Substitutions in a nanobody directed at YlbF

A phenylalanine flanked by leucine and methionine side chains marked the helical site studied here on YlbF, a cell fate regulator from Bacillota. The binder was a 113-residue nanobody. All structures and binding effects were computed, and however plausible, none was measured.

Target sequence: MRVIEFAKQLGKALAESDEFQKYQQAKQVLDQHEAARVMLDDFRKKQMEYERKKLNGDQLLQPYEEELRKLSAVIGLNPYIREYLMAEFQFSSLMMEVQKIIGKAVGLEMPELENGAGMNAP

Starting nanobody: EVQLVESGGGVVQPGGSLRLSCVASRISSGSQVNAWYRQTPGNQRDWLATILLPDLTFYADSVKGRFTVSRDNAKNTVYLQMNSLRPEDTALYYCRDGNGSYWGQGTLVTVSS

The predicted pose of the binder on its target:
């Protein structure tokens, strides 16, 4: 019961944080601009496919790398995408700090755990 | 495991330049260095610059126009070019892996006359 009560308080603090509120606002603005949202979604799908090919040991990746570079340049000029990606980064950074604090408290901050050496890393 | 090594720090006069490097030694897949922070004694680490996507960069207002972040994916290295350095830029500089909470050991930059 006490652990769950503190988890609810942490969730409230996260929901009230500047990082989360800016992230929500940026996501809402991006969603209102369908062309930008679709463009970012397309890029992320292609990026995920590229990473899968790389993990499978495919050797001829340079055309895919060049396509991603060109798409990244285009989406990086879009102000709605830029704001969303930065807000996402800042909120994700807050979440990583929270996870680190929790891990330290229960003894999971050892380098092999944090670096993924003894765990399923990705 | 991932090891991050910052280098290129040193002592420089106001108005000078330095180029910091961060090299990642990858043990797990998907790890990418993507950000620079700095820390002065008694303070939290301050975010300075981030490189998201191959060419999308962001900067804190305090360094915009003076610092430039770049990445060489072939070398798994991120650079921070620091120009027009000021005494308030004196700090321990860290790089960070964006896929995990990995920090380097830091490289000291001292800006003094």
């Amino acid at each position: 019961m006490r652990v769950i009560e503190f988890a609810k308080q942490l969730g409230k603090a996260l929901a009230e944080s500047d990082e989360f509120q800016k992230y929500q606002q940026a996501k809402q603005v991006l969603d209102q601009h369908e062309a930008a949202r679709v463009m970012l979604d397309d890029f992320r799908k292609k990026q995920m496919e590229y990473e899968r090919k790389k993990l499978n040991g495919d050797q001829l990746l340079q055309p895919y790398e060049e396509e991603l570079r060109k798409l990244s340049a285009v989406i990086g000029l879009n102000p709605y995408i830029r704001e969303y990606l930065m807000a996402e980064f800042q909120f994700s950074s807050l979440m990583m700090e929270v996870q680190k604090i929790i891990g330290k408290a229960v003894g999971l901050e050892m380098p092999e755990l944090e670096n993924g050496a003894g765990m399923n890393a990705p | 495991e991932v090891q991050l090594v910052e280098s290129g720090g040193g002592v420089v006069q106001p108005g000078g330049s330095l180029r910091l490097s961060c090299v990642a030694s990858r043990i797990s897949s998907g790890s990418q260095v993507n950000a620079w922070y700095r820390q002065t004694p008694g303070n939290q680490r301050d975010w300075l610059a981030t490189i998201l996507l191959p060419d999308l960069t962001f900067y804190a207002d305090s360094v915009k126009g003076r610092f430039t972040v770049s990445r060489d994916n072939a070398k798994n290295t991120v650079y921070l070019q620091m120009n027009s350095l000021r005494p308030e830029d004196t700090a321990l500089y860290y790089c960070r892996d964006g896929n995990g909470s990995y920090w380097g050991q830091g490289t000291l930059v001292t800006v003094s006359s």

Residues were numbered sequentially along each chain, without antibody-specific numbering. Each step modified the best design so far, termed the reference, and was compared with it.

In the first step, the L53R variant was predicted to lose binding strength against the reference. Binder Leu53, in CDR2, had packed against target Phe43, Ser72, Ile75 and Leu85. The arginine variant could not be placed reliably, possibly because this largely nonpolar patch accommodated a charge poorly. The starting design remained the reference.

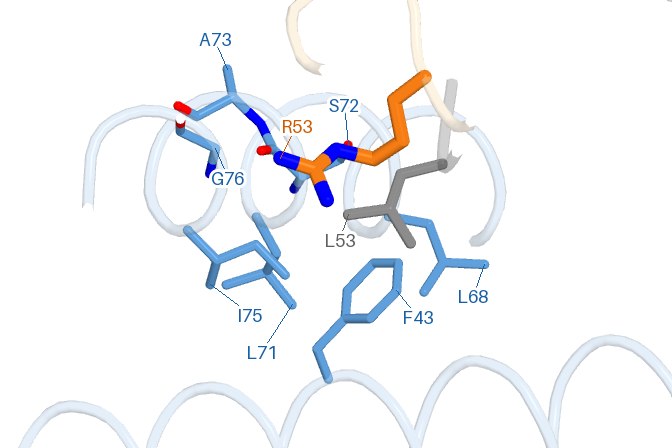
L53R laid onto the earlier pose near target Phe43, Ser72 and Ile75, with the old side chain gray, the new one orange and target residues blue. Dashes in these pictures mark polar contacts in a single prediction; the description keeps to bonds found in a majority of the models.

Computationally, the binder carrying G98I bound comparably to the reference. Neither glycine nor isoleucine at this CDR3 position made a stable target contact. The pose shifted and binder Pro54 left target Arg69 and Ser72, with little net effect. The substitution was not kept.

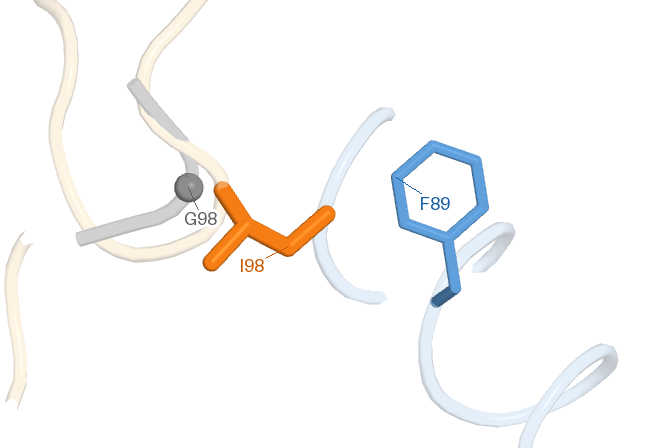
G98I beside target Phe89.

The next step examined P54W, and the prediction was enhanced binding. In CDR2, proline had reached only target Arg69 and Ser72. Tryptophan packed against target Phe43, Gln47, Tyr50, Glu65 and Leu68, hydrogen-bonded to Gln47 and made a backbone hydrogen bond with Ser72. Its broad ring and polar NH apparently suited this mixed surface, outweighing the packing that neighboring binder leucines lost as the pose shifted. The variant became the reference.

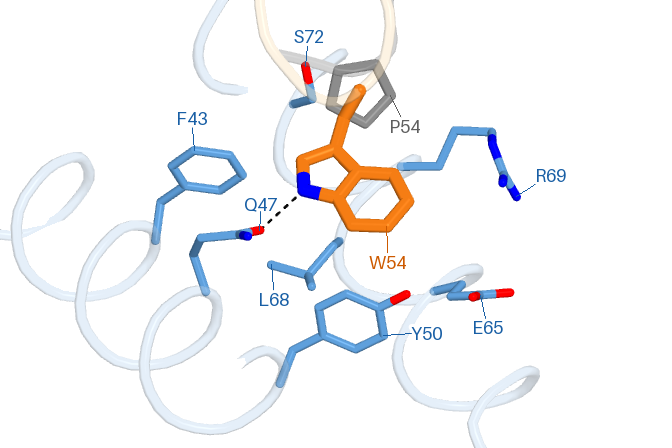
P54W with target Phe43, Gln47, Tyr50, Glu65, Leu68, Arg69 and Ser72.

For F58L, the binding outlook was likely positive. Phenylalanine at this CDR2 position had rested on target Arg82 and Met86, whereas leucine met Leu85 and Met86, plausibly a closer aliphatic match. The pose also shifted, bringing binder Asn34, Leu52 and Leu53 against target Asn120, so the gain may not have been purely local. F58L was carried forward.

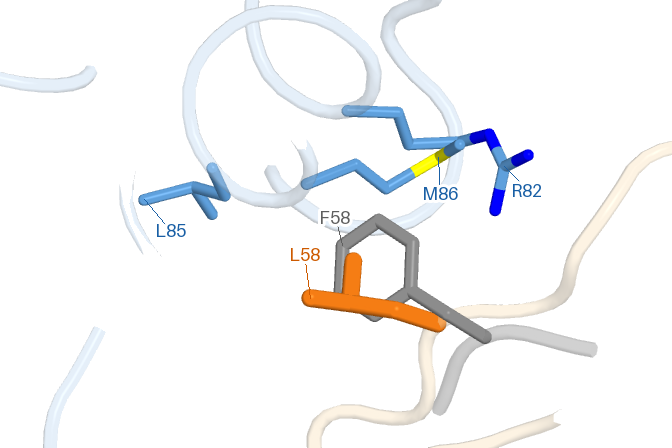
F58L with target Arg82, Leu85 and Met86.

Variant W54E had far lower predicted affinity than the reference. The tryptophan's extensive packing and both hydrogen bonds disappeared, and in a different pose the glutamate only grazed target Arg69, Ser72 and Ala73. A smaller, charged side chain presumably could not replace the ring, particularly near target Glu65. Binder Trp54 was retained.

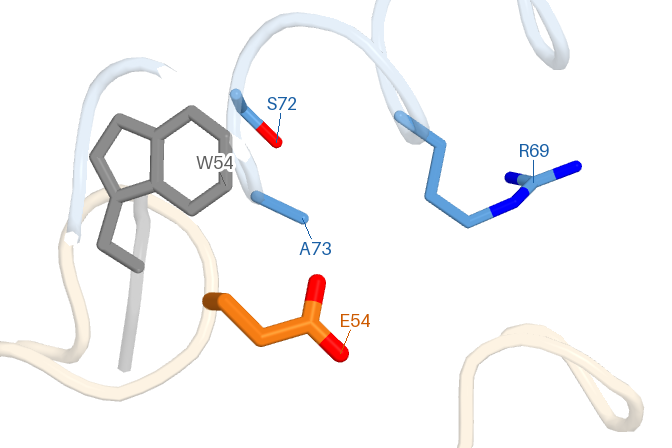
W54E near target Arg69, Ser72 and Ala73, with the old binder laid onto the new pose.

The modelled interaction of L53I/L56I/G98A/G100N gained strength over the reference. In CDR2, Ile53 gave up leucine's contacts with target Asn120 and Ala121, and Ile56 kept only Ser72 and Ile75 from a wider set of target partners. In CDR3, where both glycines had been marginal, Ala98 packed on target Phe89 and Asn100 made a backbone hydrogen bond with target Lys100. Binder Tyr102 also reached target Glu112. Better CDR3 anchoring may have offset the CDR2 losses, but no substitution could be credited individually. All four entered the reference.

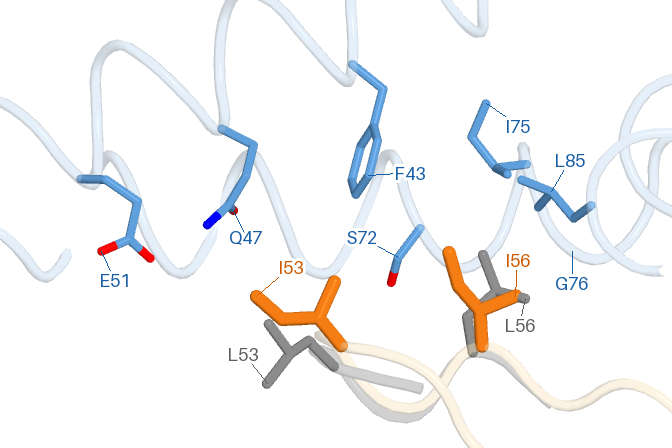
L53I and L56I with target Phe43, Gln47, Ser72, Ile75 and Leu85.

In the computation, the binder carrying S101G bound about as well as the reference. Binder Ser101, in CDR3, had hydrogen-bonded to target Glu97 and engaged target Lys100 through packing and a backbone hydrogen bond. Glycine only brushed target Met96 and Lys100, suggesting that the serine hydroxyl was dispensable. The reference was unchanged.

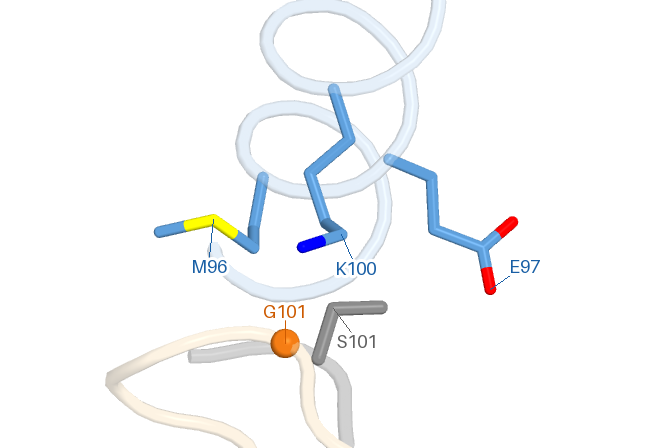
S101G with target Met96, Glu97 and Lys100.

S31D was examined next and was predicted to reduce binding. The CDR1 serine had lain at the edge of target Glu112, while aspartate found no lasting partner. Repulsion between the acids may have driven the accompanying pose shift, which cost binder Ala98 its packing on target Phe89 and Trp54 its hydrogen bond to target Gln47. The variant was dropped.

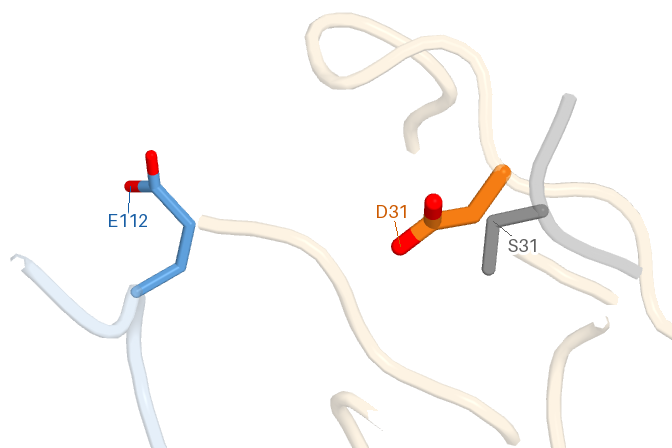
S31D beside target Glu112.

The predicted binding outlook for L58F/Y59Q/A98V/S101K was strongly negative. In CDR2, Phe58 kept leucine's target partners and position 59 remained peripheral. In CDR3, Val98 packed on target Met96 instead of Phe89, and Lys101 lost serine's bonds to target Glu97 and Lys100. Extra bulk may have displaced that loop, although the effects could not be separated. None was kept.

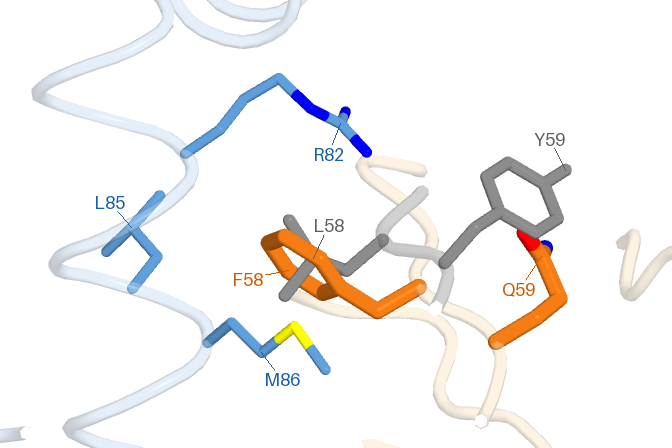
L58F and Y59Q with target Arg82, Leu85 and Met86.

Variant I27P/S31D/T50N/I53V showed much lower computed affinity than the reference. Binder positions 27, 31 and 53 had contributed little direct contact, and Asn50 still packed on target Phe89, as threonine had. The pose shifted, however, and the salt bridge between binder Arg96 and target Glu97 broke. S31D had been unfavorable alone, but its share here was uncertain. The set was discarded.

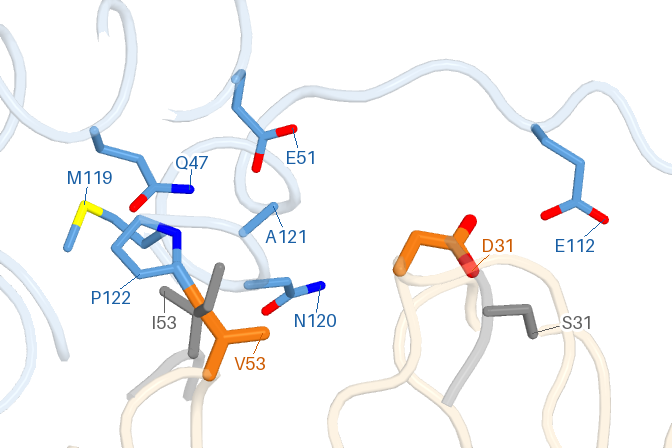
I53V and S31D with target Gln47, Glu51, Glu112 and Asn120.

The S101L variant was predicted to lose a great deal of strength against the reference. Leucine packed on target Met96, Glu97 and Lys100 but made neither of serine's hydrogen bonds, and binder Trp54 lost its bond to target Gln47. Because glycine had been tolerated, nonpolar bulk between charged residues was a likelier cause than the missing hydroxyl. Serine was retained.

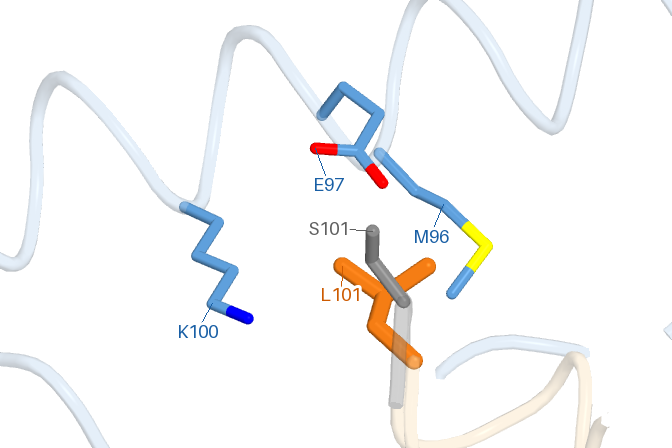
S101L with target Met96, Glu97 and Lys100.

Computationally, the binder carrying S31I/A35R/T57S/L58P bound far less favorably than the reference. Binder Ala35, in CDR1, had packed on target Phe89, and Leu58 on target Arg82, Leu85 and Met86, while positions 31 and 57 had been peripheral. No reliable pose emerged. Arginine may have crowded the hydrophobic center, or proline distorted the CDR2 backbone, but neither was tested alone. The reference stood.

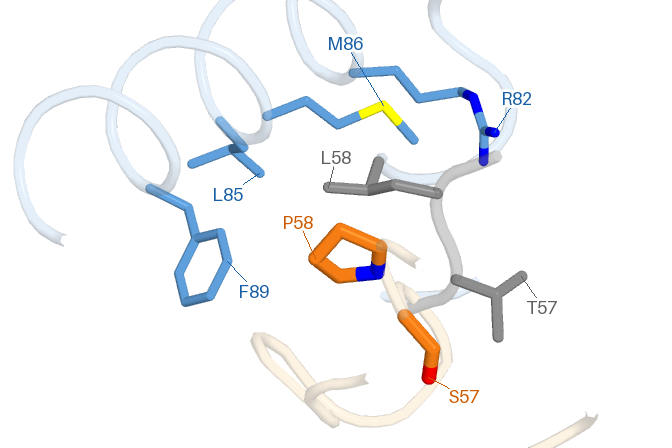
L58P and T57S with target Arg82, Leu85, Met86 and Phe89.

For T50W, the predicted result was sharply reduced binding. The CDR2 threonine had packed on target Phe89, and tryptophan extended this to Met86 and Gln90. Binder framework residue Trp47, however, lost target Phe89 and Gln90. The new ring therefore seemed to compete for an already occupied surface, and it was not adopted.

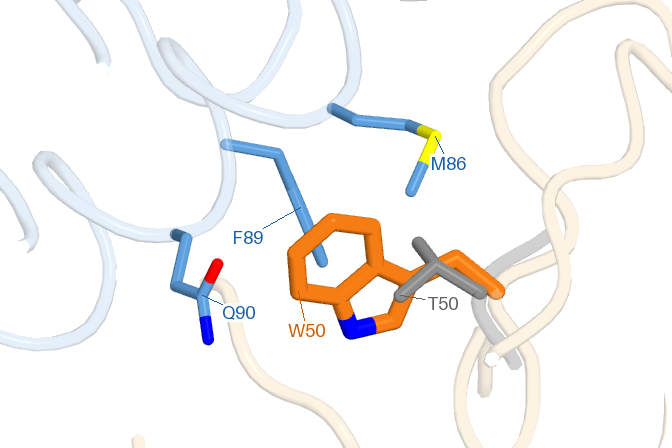
T50W with target Met86, Phe89 and Gln90.

The binding outlook for S28D/V33I/I53L/S101E was likely negative. In CDR1, Asp28 lost serine's hydrogen bond to target Glu112, while positions 33 and 53 remained marginal. Glu101 placed a like charge near target Glu97, and the binder's Arg96 salt bridge was lost. Adding acids beside acids was a plausible cause, though not an isolated one. The reference was kept.

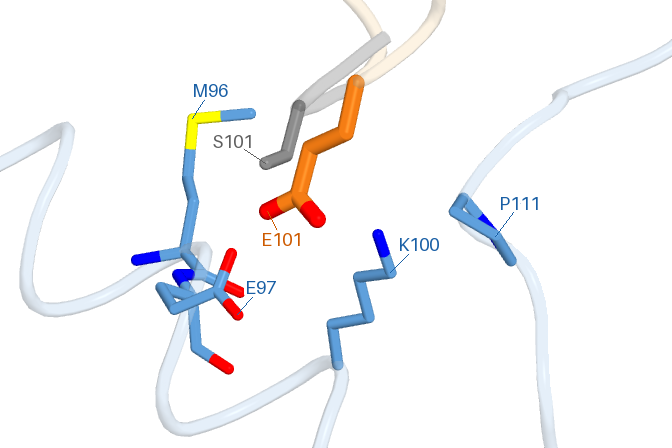
S101E with target Met96, Glu97, Lys100 and Pro111.

Variant S28N/S29V/N34L/S101G had a predicted affinity similar to that of the reference. None of the new CDR1 residues held a target contact, and Gly101 kept only the backbone bond to target Lys100. Hydrogen bonds from binder Ser28 to target Glu112 and from Trp54 to target Gln47 were lost, perhaps offset by new packing such as binder Val33 on target Phe89. The set was not carried forward.

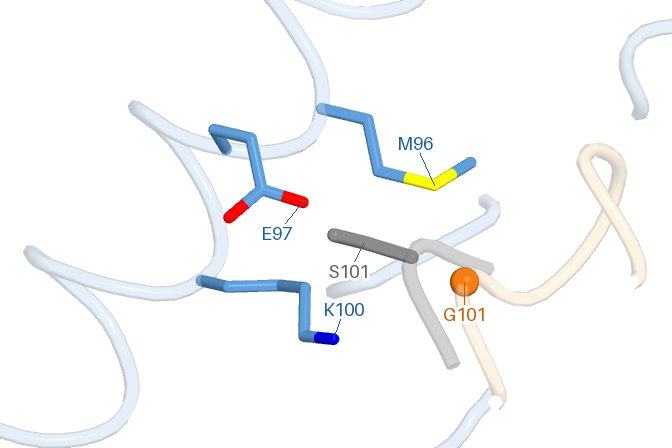
S101G with target Met96, Glu97 and Lys100.

With S101E alone, the modelled interaction lost strength against the reference. Glutamate packed on target Lys100 but made neither of serine's hydrogen bonds, and the shifted pose lacked the salt bridge from binder Arg96 to target Glu97. As with leucine, a larger side chain appeared to fit poorly, here with possible repulsion from Glu97. The substitution was rejected.

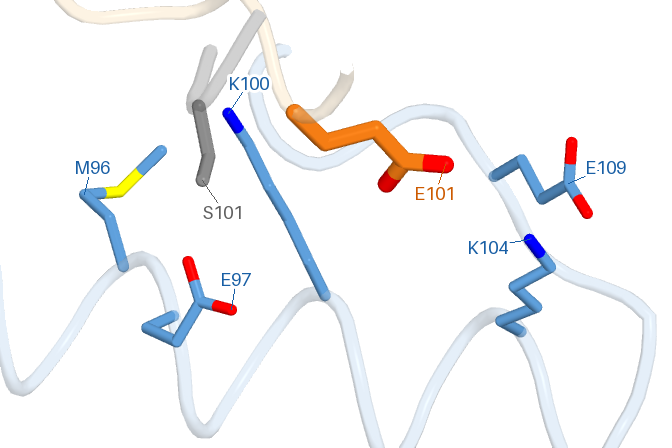
S101E with target Met96, Glu97, Lys100, Lys104 and Glu109.

The best design overall carried L53I/P54W/L56I/F58L/G98A/G100N. It was predicted to bind far better than the starting nanobody, with a confidently modelled interface.

Final sequence: EVQLVESGGGVVQPGGSLRLSCVASRISSGSQVNAWYRQTPGNQRDWLATILIWDITLYADSVKGRFTVSRDNAKNTVYLQMNSLRPEDTALYYCRDANNSYWGQGTLVTVSS

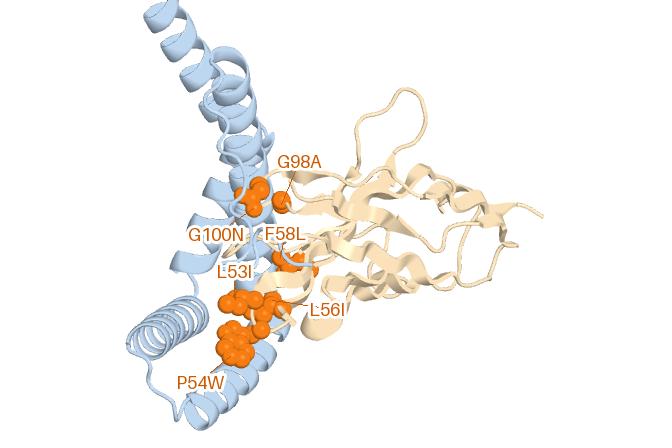
The final complex, with the target pale blue, the binder pale orange and side chains that differ from the start as orange spheres.

The predictions favored a large aromatic residue at binder position 54, covering target Phe43, Tyr50 and Leu68, with aliphatic side chains at 52, 56 and 58 along target Ile75, Leu85 and Met86. Around target Phe89, they favored compact residues at binder positions 35, 50 and 98, leaving room for Trp47. At the charged edge, the preferred design paired binder Arg96 with target Glu97 and held target Lys100 through backbone hydrogen bonds, with binder position 101 as small as serine or glycine. The predictions disfavored arginine at binder position 53, acids at 31 and 54, and bulk at 50 or 101, where touching more of the target did not mean stronger computed binding.